Interviewer: What surface does this binder cover on its target, ferredoxin:thioredoxin reductase?

The target sequence is: MSWYERLKKNAEKNAEKNHMSLCPDSEQLDSLIKGLVENRERYGYPSCPCRVSSGILENDKDIICPCDYRTPDVEEYGMCYCALYVHKDVHEGKSPLEPIPERRPYEKQLGSLGFE

The starting minibinder, 68 residues long, is: QLSKKEKKLKRRKKIVKKFFKLLLDNIRQNSFLRSVLIKSLSGSRKFAQIIMASTLQNMKDFAKYELN

Predicted complex (target, then binder):
């Protein structure tokens, strides 16, 4: 089983377990899974495709998909930062989407850039 | 010798420059970020536009935080 298939199946299982859905745009979903595969190949872990990865596992643990911010963002805004996970109402077209703020603390964003 | 304000501004500029450099490197190497950019510019993909807008807002907030 390819890493694409492993990561996609893991995302599907995680979404179901947490009462969420995946991105309803099939091309966008494909791109998201490919982005996770690329990050896994590049860094050794599937960090968030929409965030800057430091390449240092200790600094990036909070943004390994599913990230620490996924569940509160789905609950509050209807999607996680990269839109891989979405609220069921969004998946069904019942709720609109708008851009969401970065929930990741500023200090962790600096750490990913190599600053204290 | 630089003042405290001047040292803080110099550090902020260095952080912003490094952020943009890493972002550009990620776009060059990451097919997902390139596809989001292309789809966003075409105007036909709602999720790509939303992701791009979220990223741009974070870049603006990051720069604003450093300049304050």

Designer: It covers several loops and their neighbouring helices, where nonpolar side chains lie among charged and polar ones. Nothing here is measured: every structure and every effect on binding is a model's prediction. Each candidate is built from, and compared with, the best design so far, called the reference.

Interviewer: Assume the binder has valine in place of Phe62. Is binding predicted to drop?

Designer: Yes, it is predicted to drop, so the start remains the reference. An aromatic ring in helix 3 becomes a small branched side chain, but neither design has a reliable pose to explain the loss.

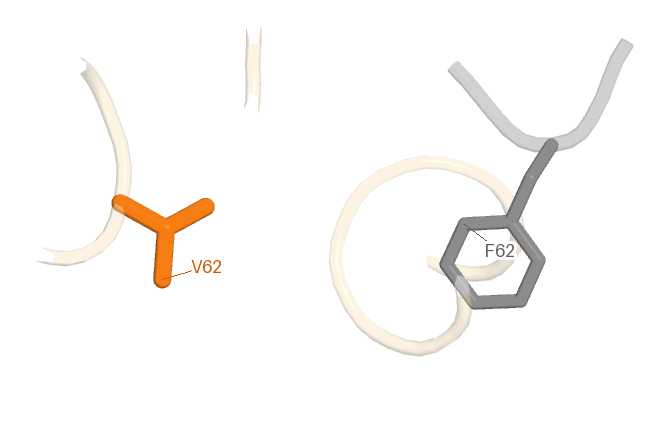
Valine (orange) in place of Phe62 (gray), with the old binder laid onto the new pose and no target residue (otherwise blue) near enough to draw. Each close-up shows one of several predicted models, with close polar atoms joined by dashes; the text follows the consensus of the predictions, so the two can differ.

Interviewer: Does isoleucine in place of Thr55 lose or gain affinity?

Designer: It gains predicted affinity and becomes the reference. The binder now adopts a definite pose, with Ile55 in helix 3 against the target's Cys50 and Tyr81. Exchanging a hydroxyl for hydrocarbon plausibly suits those largely nonpolar neighbours.

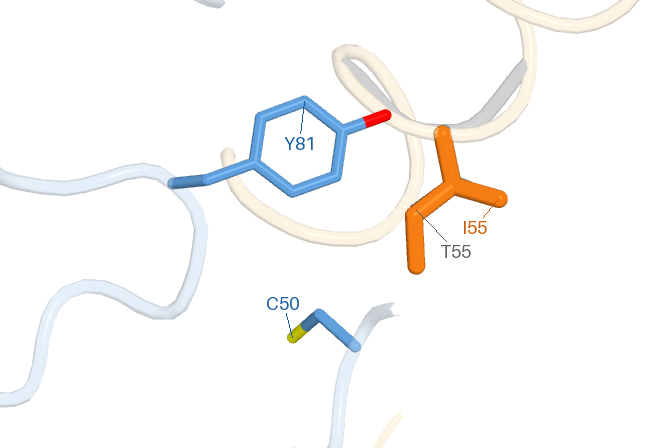
Isoleucine in place of Thr55, with target Cys50 and Tyr81.

Interviewer: Is a candidate with threonine in place of Ala48 expected to keep, gain or lose binding?

Designer: It is expected to lose binding, so alanine stays. Ala48, in helix 3, just grazes the target's Gln28, and with threonine the pose becomes uncertain. A branched side chain may fit poorly there, or favor the helix less.

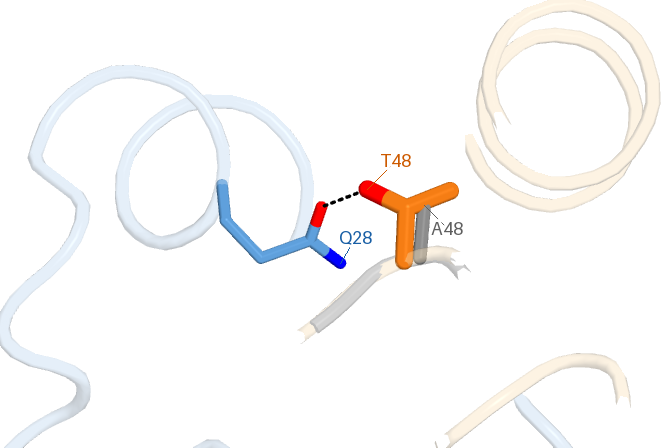
Threonine in place of Ala48, with target Gln28.

Interviewer: With methionine in place of Ile15 and glutamine in place of Ile55, is binding tightened or loosened?

Designer: Greatly loosened, by prediction, and neither is kept. In the reference, Ile15 in helix 1 rests on the target's Leu110 and Phe115, and Ile55 on its Cys50 and Tyr81. The candidate cannot be placed reliably. Polar glutamine may share threonine's drawback at position 55, but methionine could also contribute.

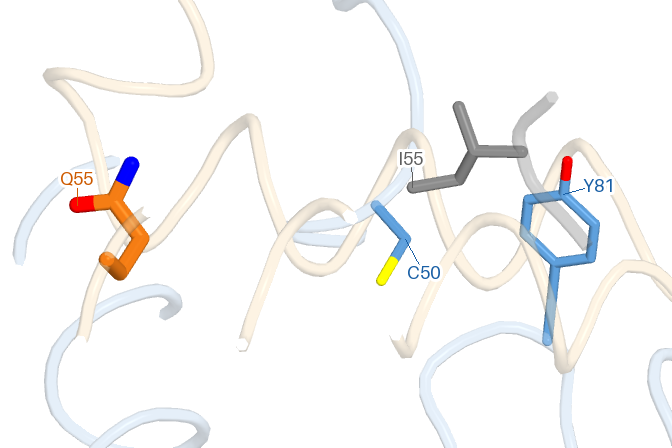
Glutamine in place of Ile55, with the candidate laid onto the earlier pose beside target Cys50 and Tyr81.

Interviewer: Assess whether serine in place of Arg45 damages binding.

Designer: It doesn't; predicted binding improves greatly, making this the reference. Arg45, in a binder loop, forms salt bridges with the target's Asp25 and Glu27, whereas serine only brushes Asp25 and Gln28. Elsewhere, binder Leu33 meets target Cys50, while binder Gln29 and Phe62 lose contacts. These changes don't explain so large a gain, though a small residue may suit the loop's shape.

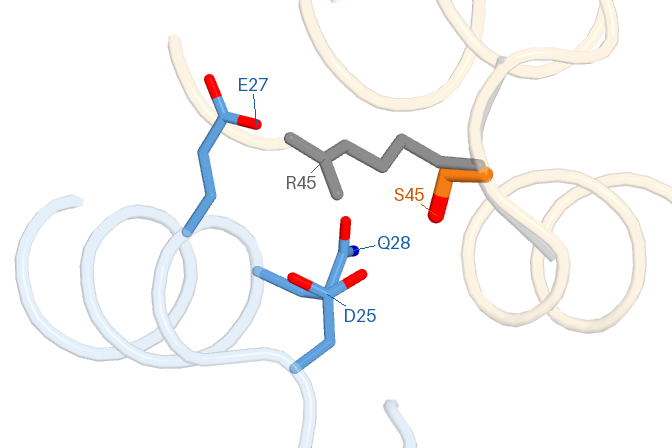
Serine in place of Arg45, with target Asp25, Glu27 and Gln28.

Interviewer: Would alanine in place of Leu23, together with valine in place of Phe62, improve the binder?

Designer: Yes, a predicted improvement, and both carry forward. In helix 1, alanine gives up most of leucine's contact with target Val52. Valine keeps phenylalanine's contact with target Tyr106 and adds Leu110, while binder Phe19, Asp61 and Tyr65 gain packing nearby. Valine alone fares worse in the starting design, so either the changed background or the accompanying alanine may matter.

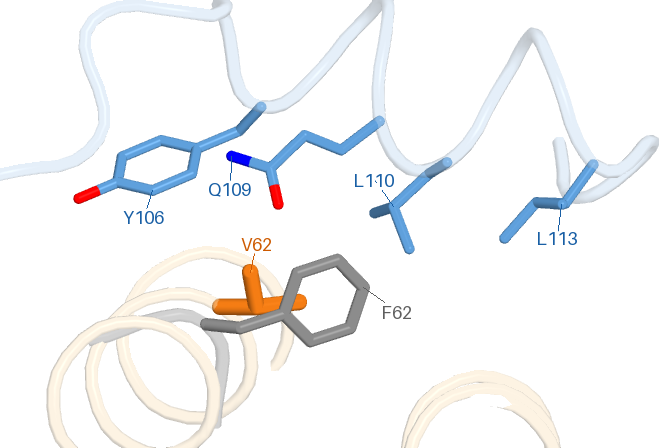
Valine in place of Phe62, with target Tyr106, Gln109, Leu110 and Leu113.

Interviewer: Suppose arginine goes in place of Leu33. Is binding predicted to drop?

Designer: Yes, it is predicted to drop sharply, and the reference stands. Leu33, in helix 2, lightly touches the target's Pro49 and Cys50. Arginine presses against both and hydrogen-bonds to the Cys50 backbone, but binder helix 1 loses contacts with target Phe115 and Val52. Partly burying a charge may cost more than the new bond repays.

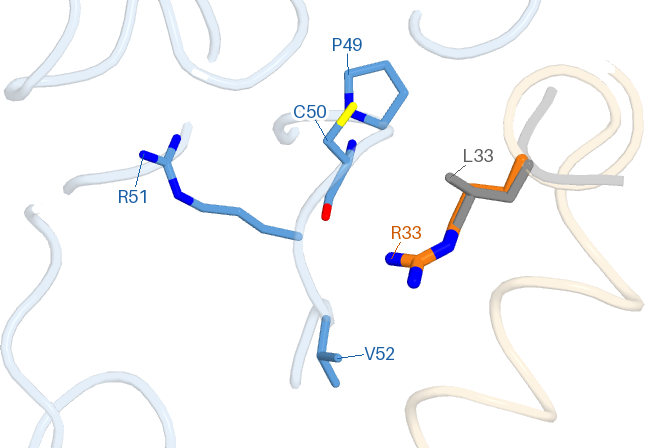
Arginine in place of Leu33, with target Pro49, Cys50, Arg51 and Val52.

Interviewer: Tell me whether arginine in place of Asn26, plus glutamate in place of the binder's Ser31, loses or gains affinity.

Designer: The pair loses predicted affinity and is set aside. In helix 1, arginine trades asparagine's hydrogen bond to the target's Arg51 backbone for one to its Tyr43. In helix 2, glutamate keeps a backbone hydrogen bond to target Glu38, but loses serine's side-chain bond and brings like charges together. Repulsion is plausible, though neither replacement is isolated.

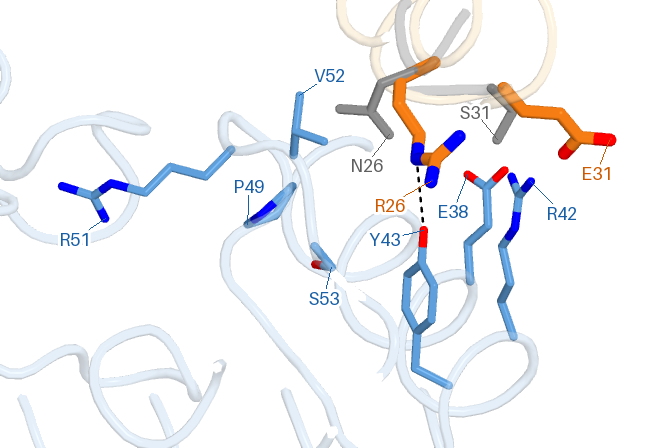
Arginine in place of Asn26 and glutamate in place of Ser31, with target residues including Glu38, Tyr43, Arg51 and Val52.

Interviewer: With alanine in place of Phe47 and lysine in place of Tyr65, should we expect binding to be kept, gained or lost?

Designer: Kept, the model suggests, so the reference is unchanged. Both sit in helix 3. Phe47 lies against the target's Cys23, Pro24, Asp25, Gln28, Ala83 and Leu97, while alanine merely skims Gln28. Lysine retains target Tyr106 but loses tyrosine's contact with Leu110 and hydrogen bond to Glu107. New hydrogen bonds from binder Asn26 and Asn30 may compensate, but the contacts don't readily explain a level result.

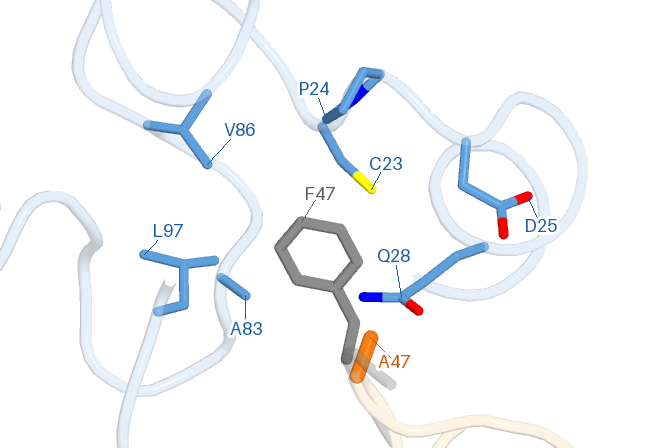
Alanine in place of Phe47, with target residues including Pro24, Gln28, Ala83 and Leu97.

Interviewer: With asparagine in place of Lys39, is binding tightened or loosened?

Designer: Seemingly neither, as modelled, and lysine stays. From helix 2 it only just reaches the target's Glu27 and Gln28, and asparagine finds no lasting partner, so there is probably little to lose. Binder Ser35 gains a hydrogen bond to target Ser31 without evident benefit.

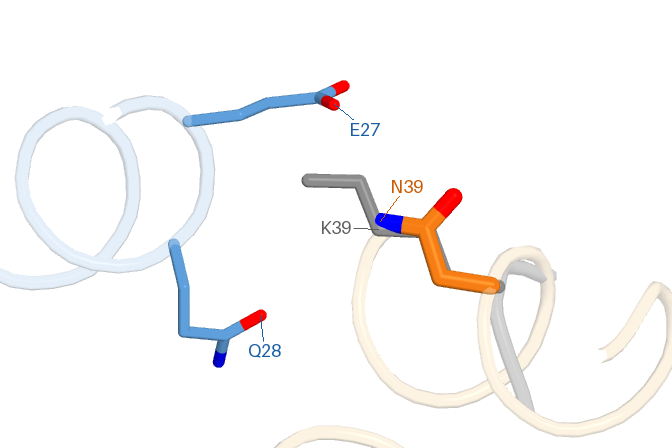
Asparagine in place of Lys39, with target Glu27 and Gln28.

Interviewer: Assess whether tyrosine in place of Leu33 damages binding.

Designer: It does; predicted binding suffers, and tyrosine is dropped. It sits more fully against the target's Pro49 and Cys50 than leucine, and hydrogen-bonds to their backbone and that of Arg51. However, binder Phe19 and Leu22 exchange target Phe115 for Val52, suggesting that the bulky ring shifts helix 1.

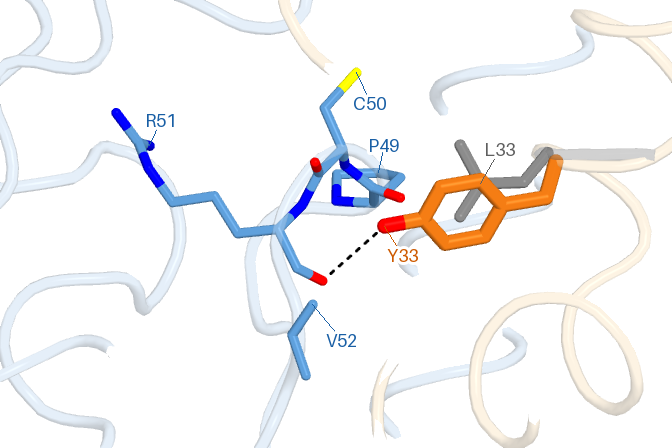
Tyrosine in place of Leu33, with target Pro49, Cys50, Arg51 and Val52.

Interviewer: Would methionine in place of Leu33 improve on the reference?

Designer: Yes, a computed improvement, and it becomes the reference. Methionine turns leucine's glancing contact with target Pro49 and Cys50 into fuller packing. Binder Asn26 gains a hydrogen bond to the target's Pro49 backbone, and Asn30 bonds to its Gly35 backbone and Asn39, although some packing elsewhere goes. Arginine and tyrosine reach this loop too, so methionine's advantage may lie in being both flexible and nonpolar.

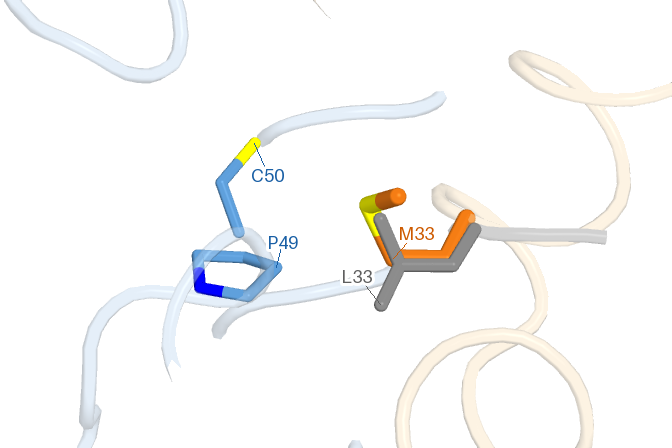
Methionine in place of Leu33, with target Pro49 and Cys50.

Interviewer: Assume asparagine is introduced in place of Asp61. Is binding predicted to drop?

Designer: No, it is predicted to stay level, and aspartate remains. Either side chain leans from helix 3 onto the target's Tyr106. Their shapes are similar, so the charge appears to matter little.

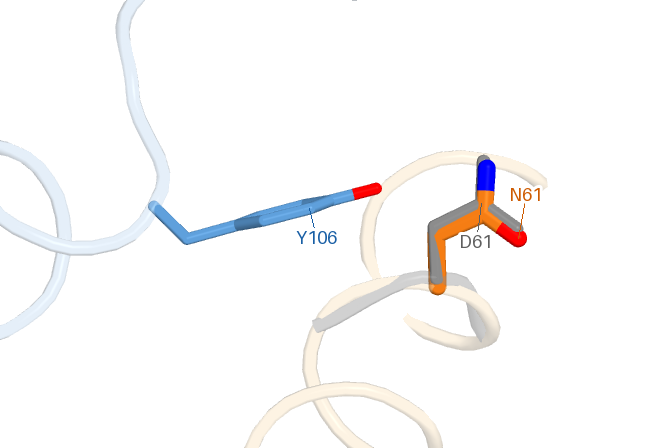
Asparagine in place of Asp61, with target Tyr106.

Interviewer: Does valine in place of Ile50 lose or gain affinity relative to the reference?

Designer: Neither gain nor loss is predicted, so isoleucine stays. Both residues, in helix 3, contact the target's Met79, Leu97 and Glu98. Valine adds target Pro99, and binder Lys46 reaches Leu97. The site seems to accept either branched nonpolar side chain.

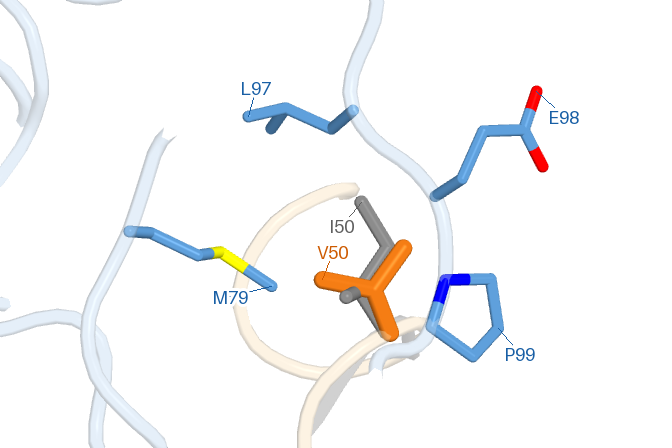
Valine in place of Ile50, with target Met79, Leu97, Glu98 and Pro99.

Interviewer: Is leucine in place of Ile55 expected to keep, gain or lose binding?

Designer: It is expected to keep it, and the reference holds. Leucine covers the target's Cys50 and Tyr81 as isoleucine does, and binder Phe32 regains contact with Cys50. Set beside threonine, this suggests that nonpolar bulk matters more here than where the side chain branches.

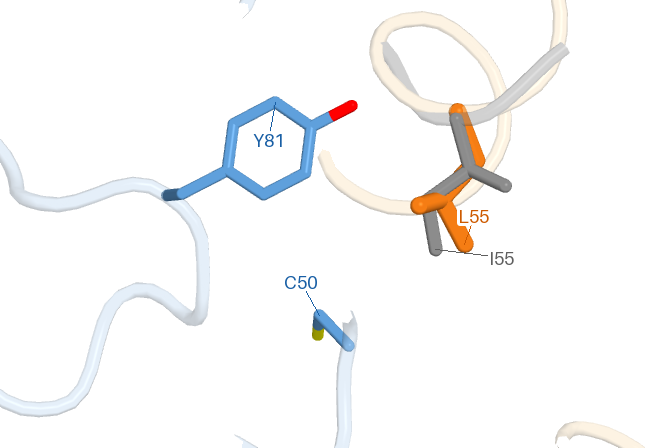
Leucine in place of Ile55, with target Cys50 and Tyr81.

Interviewer: With methionine in place of Asn26, is binding tightened or loosened?

Designer: Loosened, according to the prediction, so asparagine stays. Its amide hydrogen-bonds to the backbone of the target's Pro49 and Arg51. Methionine lies along target Cys50, Arg51 and Val52 without those bonds, and binder Phe19 and Val62 lose touch with target Leu110. This stretch of backbone seems to prefer a short polar partner.

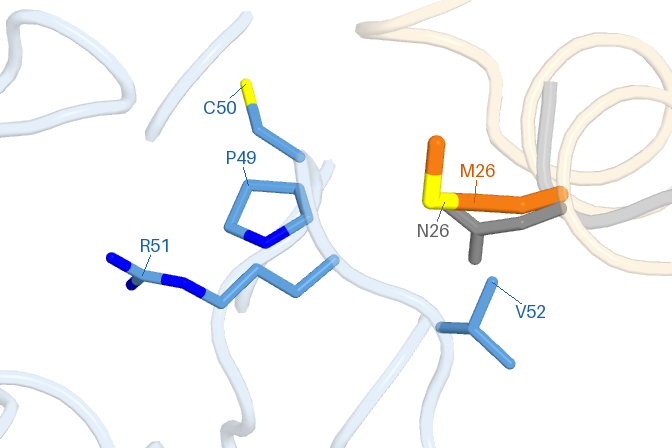
Methionine in place of Asn26, with target Pro49, Cys50, Arg51 and Val52.

Interviewer: Which design comes out best overall?

Designer: The one carrying Ala23, Met33, Ser45, Ile55 and Val62. It is predicted to bind far better than the start, with a confidently modelled interface.

Its sequence is: QLSKKEKKLKRRKKIVKKFFKLALDNIRQNSFMRSVLIKSLSGSSKFAQIIMASILQNMKDVAKYELN

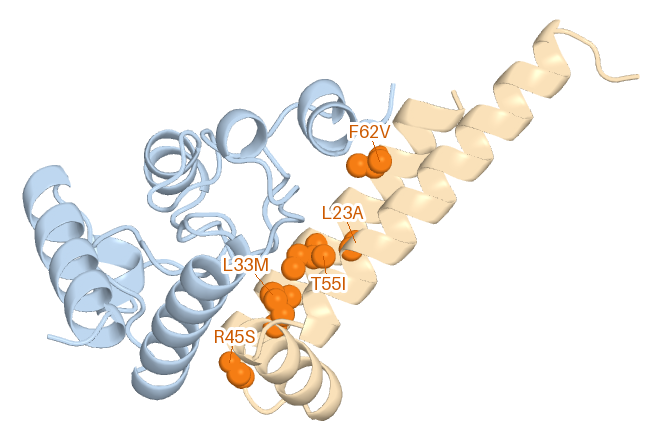
The whole final complex, with the target pale blue, the binder pale orange and side chains that differ from the start as orange spheres.

Interviewer: What does this target want from a binder?

Designer: The predictions favor nonpolar packing around the target's Pro49, Cys50 and Tyr81, supplied by methionine at binder position 33 and isoleucine or leucine at 55. They also favor small residues at 45 and 48, and asparagine at 26 to bond with the target's backbone. Nearby, binder Gln29, Asn30 and Ser31 hydrogen-bond to target Tyr43, Asn39 and Glu38, respectively.

In the final model, binder Ile15, Phe19, Leu22, Val62 and Tyr65 cover the hydrophobic patch formed by target Tyr106, Leu110, Leu113 and Phe115. Binder positions 39, 50 and 61 tolerate the replacements tried, as do 47 and 65 when changed together.

The predictions argue against arginine or tyrosine at 33, methionine at 26, arginine at 45, polar residues at 55 and, less certainly, a negative charge facing target Glu38. They favor side chains that suit the whole interface, since an extra salt bridge or hydrogen bond can accompany weaker predicted binding.